The target is a bacterial DUF488 domain-containing protein, or possibly one domain of it, and the binder is a 71-residue helical miniprotein.

Target sequence: MINLFNIGFTQKTAEEFFGILRNNKIDCLVDVRLNPNGQLSRFAFEKDLPYFLDKLADGCKYVHRVDFAPKKELLKEVRTKGSAMSKDYKLFEKAFKQQLERESKIENFVEQFNKYHNVVLLCSEPTTEKCHRRVISEVLLNKFSSAIKFGGNL

Starting binder: SEADERRLREIYRRKAEDVRADPDDKDLLRQAVEILSMAAAVVSPEDAEPIAAVPDDAEGFLRYMDRVLNP

Co-folded model of the target and the binder:
């Protein structure tokens, strides 16, 4: 049984972020960002994050699932001012859910991560209300209800 | 350990490069200082003293990094 969490790093200090991971005994962090090497990544810069997880989060493992990030075309559409998607985030969620289901790689999630107990999805946003990681966690919980339970938003 | 020091030097080198490329970006400098403080705590937790006074400009930060990386 996998306990699935969500976490973001924006508006968190490094002490808060890694402390939360330790306190919840997170075994593996799954990065769902399209570009995890942006200038604003701070301690979550992809080349550095696995090292900091090892040293500051009790050996927590790092995996990047870029196939769980919205494709560039979808991001462009939701960011187009005046578009239906920019006016209604639920249209983005529907389109992104279709992307997740059609790409099929979501089927291998349990096989890849069932060796861990506490798994967290990472993106930058401080909350999940307007973040694709929430759509991912909802799809996973619905599809794999016998193998995954919700641990919380961190 | 030697592996920890090697990783720390790699991280510092990258942050120095970022600061050199954009020395007027205060957010970038603050992020670099944050990483420096975290990495120092990993390498020398028994040395309770913080890294010497946080540099308040890119030139001071880069001079400090040059001393650390090229003793």

The site is mostly helical. Target A14, F18, F43, Y51, F52 and L56 form a hydrophobic surface, bordered by the charged residues E15, R42, K47, D48 and K55. The binder lays its first two helices across it. All the structures and binding effects described here are computed, not measured. Each variant is compared with the best design up to that point, the reference, and substitutions always refer to the binder.

Once I11M and I35M are made, the binder is predicted to grip the target more loosely than the starting design does. Originally, I11 on helix 1 rests against target D48, and I35 on helix 2 against target F43 and F52. The variant cannot be placed reliably, so there are no new contacts to read. Flexible methionines may fit less well than branched isoleucines, but the two effects cannot be separated. The starting design remains the reference.

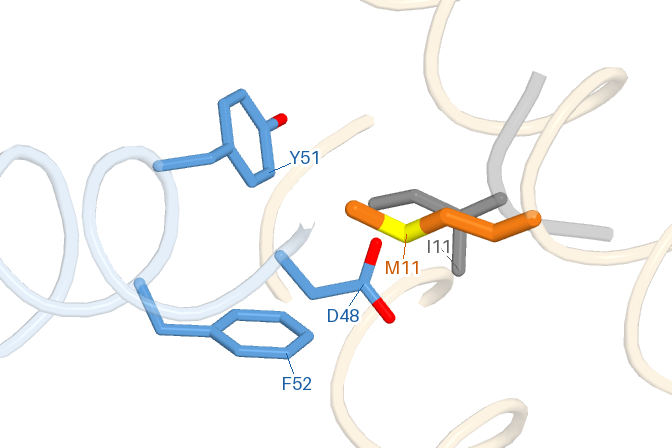
I11M beside target D48, Y51 and F52, with the old side chain in gray, the new one in orange and target residues in blue. These views use one predicted model apiece and draw its polar contacts as dashes; the text follows the consensus of the predictions, so the two can differ.

The sequence containing K15E and M38L is predicted to bind more tightly. On helix 1, K15 only grazes target D48, whereas the glutamate forms a salt bridge with target R42, despite lying near the like charge of D48. On helix 2, L38 keeps the methionine's contacts with target A14, F18, F43 and F52 and adds L56. Target R42 also trades its salt bridge with binder E34 for one with binder D18. Either charge pairing or hydrophobic fit could explain the gain, and both substitutions enter the reference.

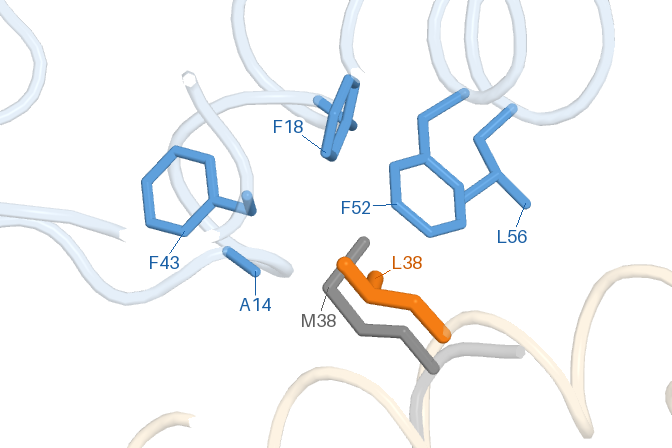
M38L among target A14, F18, F43, F52 and L56.

Together, E15Q, D24G and V54D are a predicted gain for binding. Q15 gives up the salt bridge but stays against target R42 and hydrogen bonds to its backbone. The neutral amide also removes a negative charge from beside target D48, which plausibly helps. Binder positions 24 and 54 lie in loops with no lasting target contact before or after, though they could contribute indirectly. All three are carried forward.

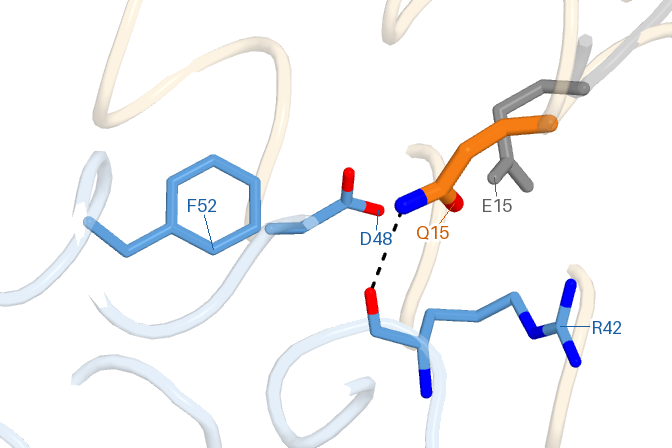
E15Q near target R42, D48 and F52.

Once E34Q is introduced, the design becomes a much weaker binder in the prediction. E34, on helix 2, lies against target T13 and A14 and hydrogen bonds to the backbone of target A14 and E15. Glutamine keeps no stable contact, although it is almost the same size. The carboxylate probably suits those backbone NH groups well enough to outweigh repulsion from the side chain of target E15. The reference keeps E34.

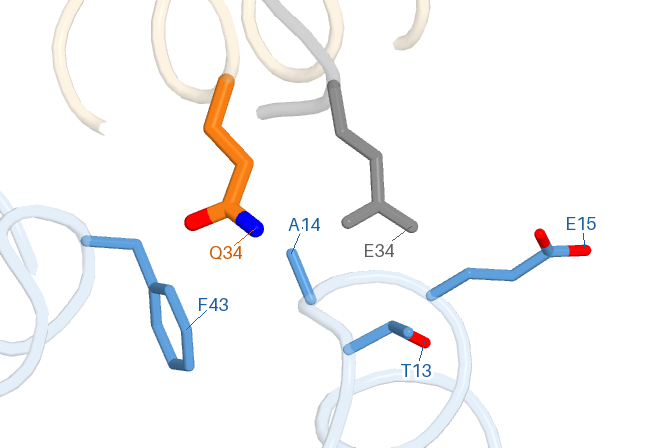
E34Q beside target T13, A14, E15 and F43.

In silico, the affinity of the Q15R and E34V variant declines sharply, and it is set aside. No dependable bound structure emerges. Valine cannot make the glutamate's hydrogen bonds to the target backbone, so the result agrees with E34Q, but replacing Q15 with a positive charge beside target R42 could also contribute.

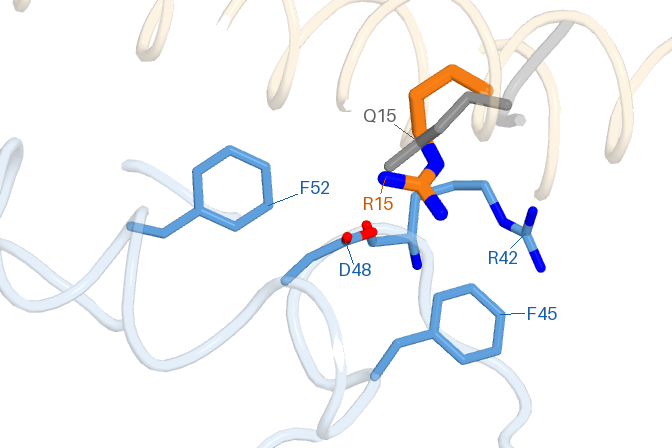
Q15R, with the variant laid onto the earlier design's pose, near target R42, F45, D48 and F52.

After L28R, the binder is expected to bind more loosely. L28, on helix 2, leans on target R42, while the arginine only brushes target Q39 and L40. Lost packing and an unfavorable approach between two positive side chains are both reasonable explanations. Leucine stays.

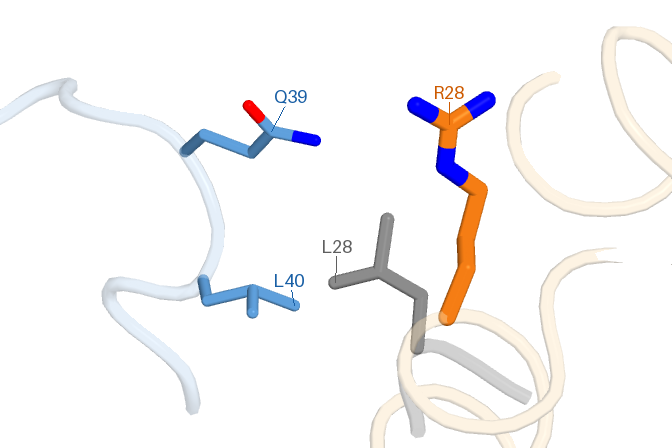
L28R, with the old binder laid onto the new pose, near target Q39 and L40.

With A39V, the modelled binder grips the target more tightly than the reference does. Alanine at this helix 2 position touches target F52, and valine reaches L56 as well. Its extra methyl groups seem to fill space over the hydrophobic surface, and the gain comes despite the loss of backbone hydrogen bonds involving binder D4 and Q15. This variant becomes the reference.

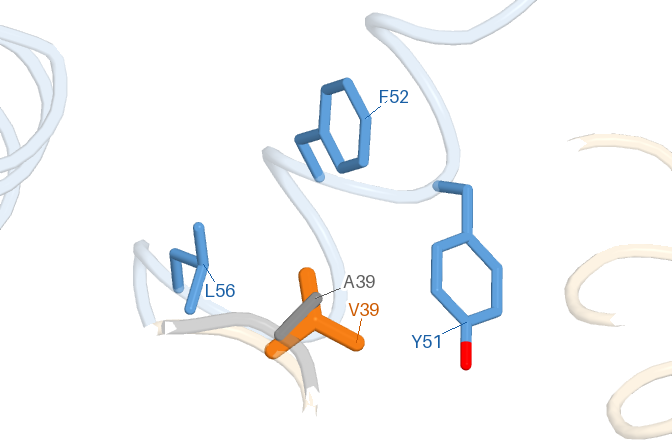
A39V beside target Y51, F52 and L56.

The sequence containing Y64K binds with essentially unchanged tightness in the prediction. Position 64 is on helix 4, where neither tyrosine nor lysine holds a target contact. Binder D4 and V39 pick up contacts around target Y51 and K55 without evident benefit, and the substitution is not kept.

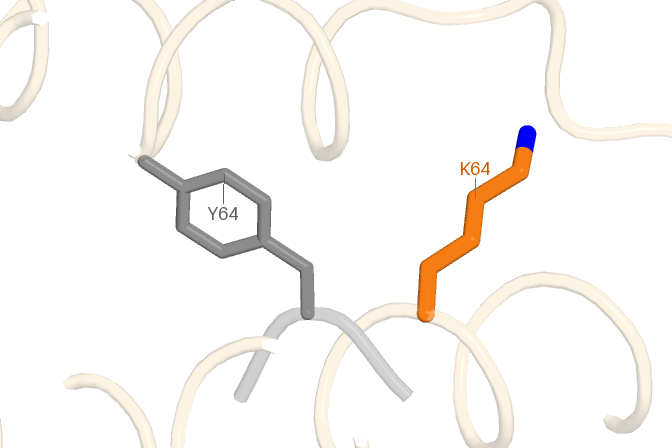
Y64K, with no target residue close enough to be drawn.

V33K is a computed gain for binding. Although it is on helix 2, neither side chain engages the target consistently. Binder D4 gains a backbone hydrogen bond to target Y51 and packing against K55, and binder V39 reaches target Y51. The same contacts appear with the neutral Y64K, however, so they do not explain the improvement. K33 joins the reference.

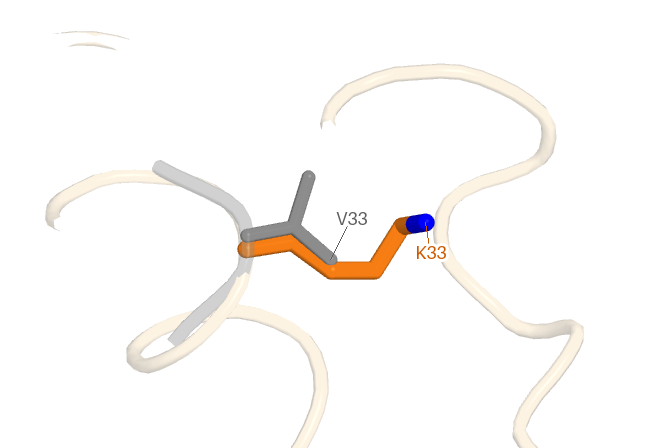
V33K, with no target residue near enough to appear.

Once I11H is introduced, the design is predicted to be a far weaker binder. In the reference, I11 nestles against target D48, Y51 and F52, while the histidine variant has no trustworthy placement. A flat, polar ring is probably a poor replacement for a branched hydrocarbon against these aromatics. I11 is retained.

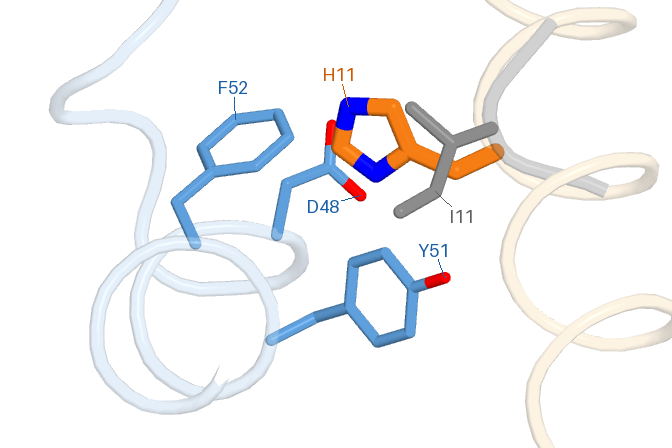
I11H, with the variant laid onto the earlier design's pose, beside target D48, Y51 and F52.

The V42W variant's computed affinity falls far below that of the reference, which stands. V42, late in helix 2, only skims target K55 and L56. Tryptophan does settle against L56, but binder L8 loses target Y51, binder R14 loses its packing on target K47, and binder Q15 loses its hydrogen bond to target R42. The bulky indole may make its own contact at the cost of displacing helix 1.

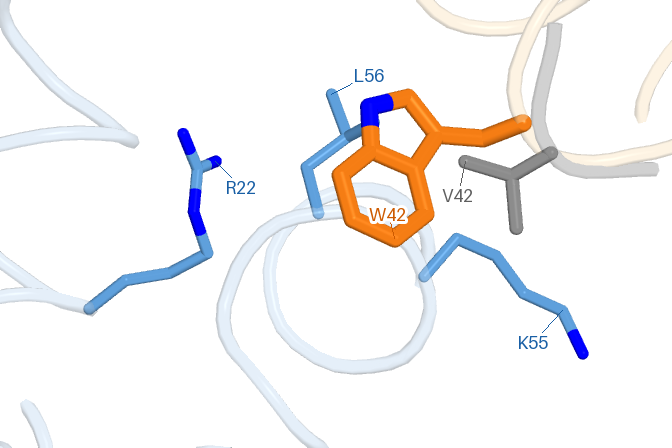
V42W near target R22, K55 and L56.

After R7K and Q15R, the binder is expected to bind as before. On helix 1, K7 lies against target Y51 as the arginine did. R15 hydrogen bonds to the backbone of target R42 and forms a salt bridge with target D48, while binder D18 loses its bridge to R42, perhaps an even trade. This tolerance points to E34V as the likelier cause of the earlier loss with Q15R. The reference is unchanged.

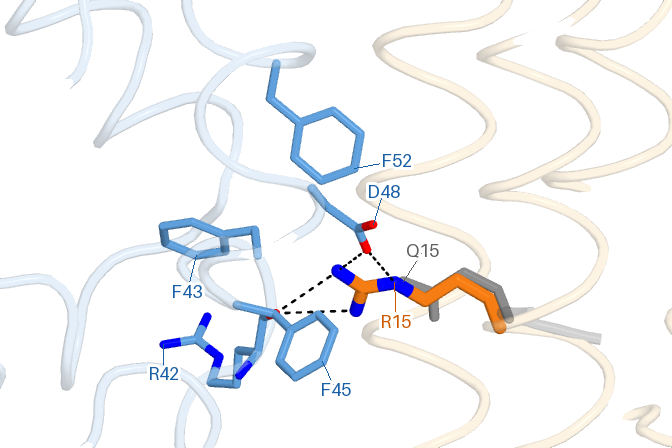
Q15R among target R42, F43, F45, D48 and F52.

Once R7Q, I35F and L38Y are made, the predicted grip is much looser than that of the reference. Q7 keeps target Y51 and adds hydrogen bonds to target D48 and the K47 backbone. F35 retains target A14, F43 and F52 but loses F18, and Y38 has the same partners as the leucine. Binder D4 and Q15 lose hydrogen bonds and L8 leaves target Y51, so two larger rings may be keeping the helices from seating properly. No single substitution can be blamed, and none is kept.

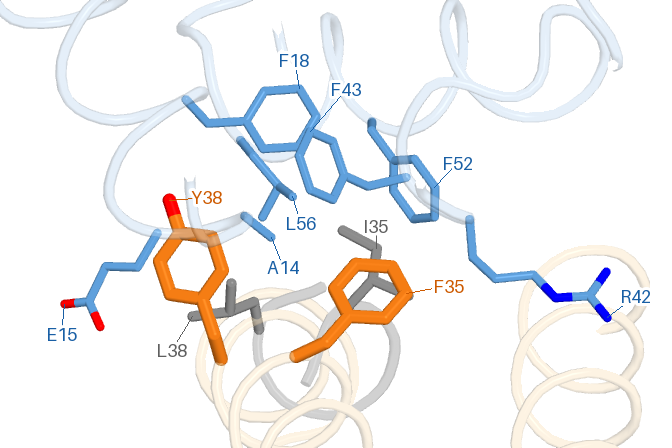
I35F and L38Y facing target A14, E15, F18, R42, F43, F52 and L56.

The sequence containing L38M, V39A and G60A is modelled to bind far more loosely and is dropped. M38 reaches target F18, F43 and F52, but A39 loses the valine's hold on target Y51, F52, K55 and L56. Position 60, on helix 4, stays out of the interface. Since A39V helps on its own, its reversal is the likeliest cause, though it is not isolated here.

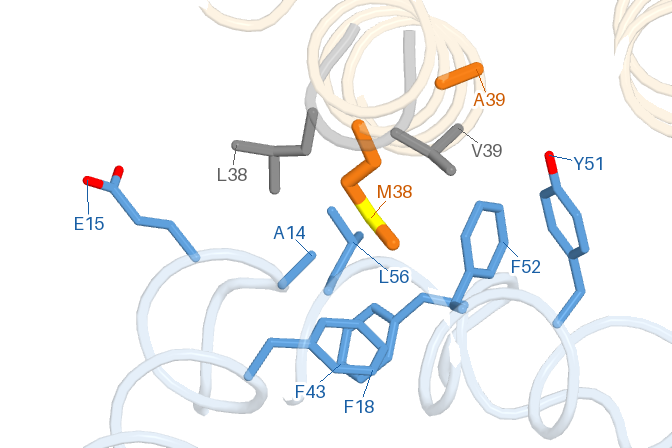
L38M and V39A facing target A14, E15, F18, F43, Y51, F52 and L56.

D4F with Q15L is a large predicted loss for binding. Both helix 1 positions keep a neighbor, F4 touching target K55 and L15 target R42. What disappears is polar: the D4 salt bridge to target K55, its backbone hydrogen bond with target Y51, and the Q15 hydrogen bond to R42. Hydrophobic contact alone appears insufficient along this charged border, and the reference keeps both polar residues.

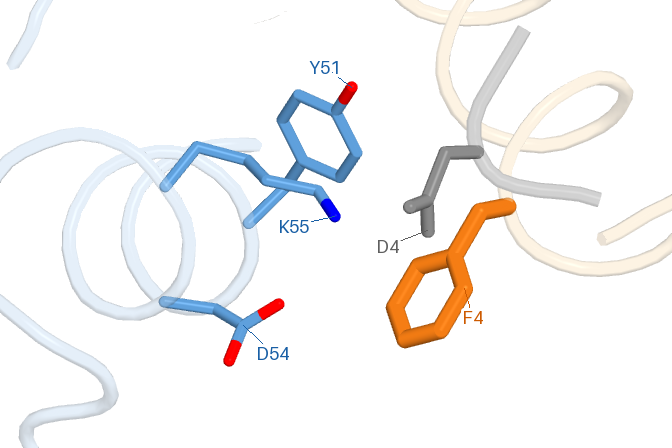
D4F near target Y51, D54 and K55.

With R7F, L28D and V39I introduced, the design becomes a much weaker binder by prediction and is not carried forward. F7 still rests on target Y51, D28 replaces packing on target R42 with a salt bridge, and I39 keeps all the valine's partners. Elsewhere, binder I35 loses target F18. These modest changes do not readily account for so large a drop.

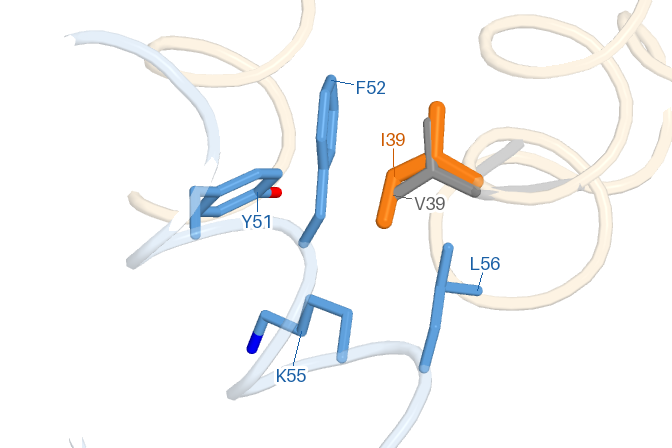
V39I beside target Y51, F52, K55 and L56.

In silico, the affinity of the variant with L28D alone is on par with the reference. The aspartate again pairs with target R42, apparently making up for the leucine's packing. That suggests the preceding loss comes from R7F, V39I or the combination, rather than from L28D by itself. The reference retains L28.

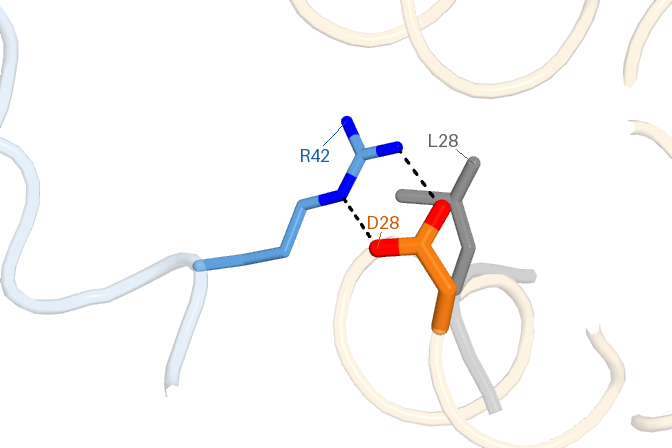
L28D beside target R42.

After D4Q, I11T and Q15N, the binder is expected to bind far more loosely. Q4 loses the salt bridge and only grazes target Y51 and K55. T11 hydrogen bonds to target D48 but no longer reaches Y51 or F52, while N15 still hydrogen bonds to target R42. Binder I35 and V39 also shed contacts. The lost charge pair and reduced aromatic packing are both plausible causes, and the reference stands.

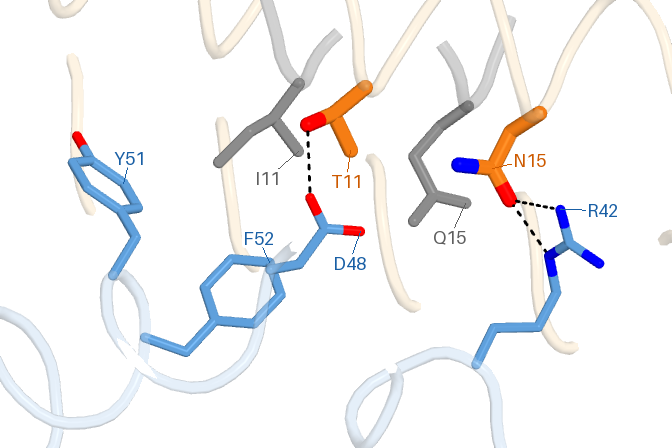
I11T and Q15N near target R42, D48, Y51 and F52.

The best design overall is therefore the one reached with V33K. It differs from the start by K15Q, D24G, V33K, M38L, A39V and V54D, and is predicted to bind far more tightly, with a confidently modelled interface.

Final binder: SEADERRLREIYRRQAEDVRADPGDKDLLRQAKEILSLVAAVVSPEDAEPIAADPDDAEGFLRYMDRVLNP

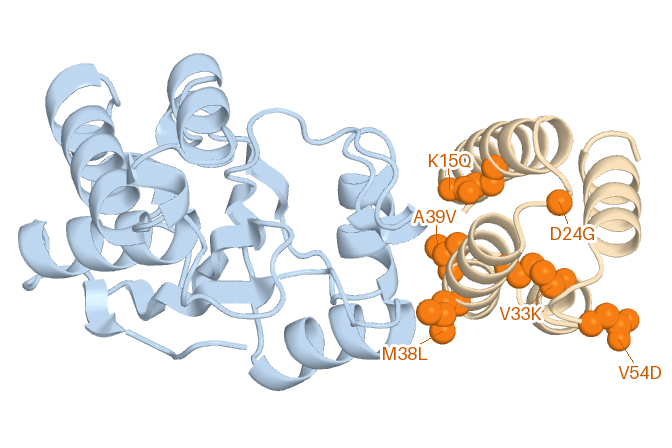
The whole final complex, with the target in pale blue, the binder in pale orange and side chains that differ from the start as orange spheres.

Against this target, the predictions favor a center of medium-sized aliphatic side chains. Binder I11, I35, L38 and V39 cover target A14, F18, F43, Y51, F52 and L56, with the clearest individual evidence for isoleucine at 11 and valine at 39. Around that center they favor specific polar partners: glutamate at 34 for the backbone of target A14 and E15, aspartate at 4 for target K55, and a hydrogen-bonding residue such as glutamine at 15 for target R42. Binder R14 and D18 add salt bridges to target D48 and R42, though neither is tested by substitution, and position 28 accepts leucine or aspartate. Lysine is favored at 33 for reasons the contacts do not reveal.

The predictions argue against removing the carboxylate at 34, and against histidine at 11, arginine at 28 or tryptophan at 42. Less certainly, because the substitutions come in groups, they also disfavor aromatic rings at 35 and 38 and hydrophobic replacements at 4 and 15.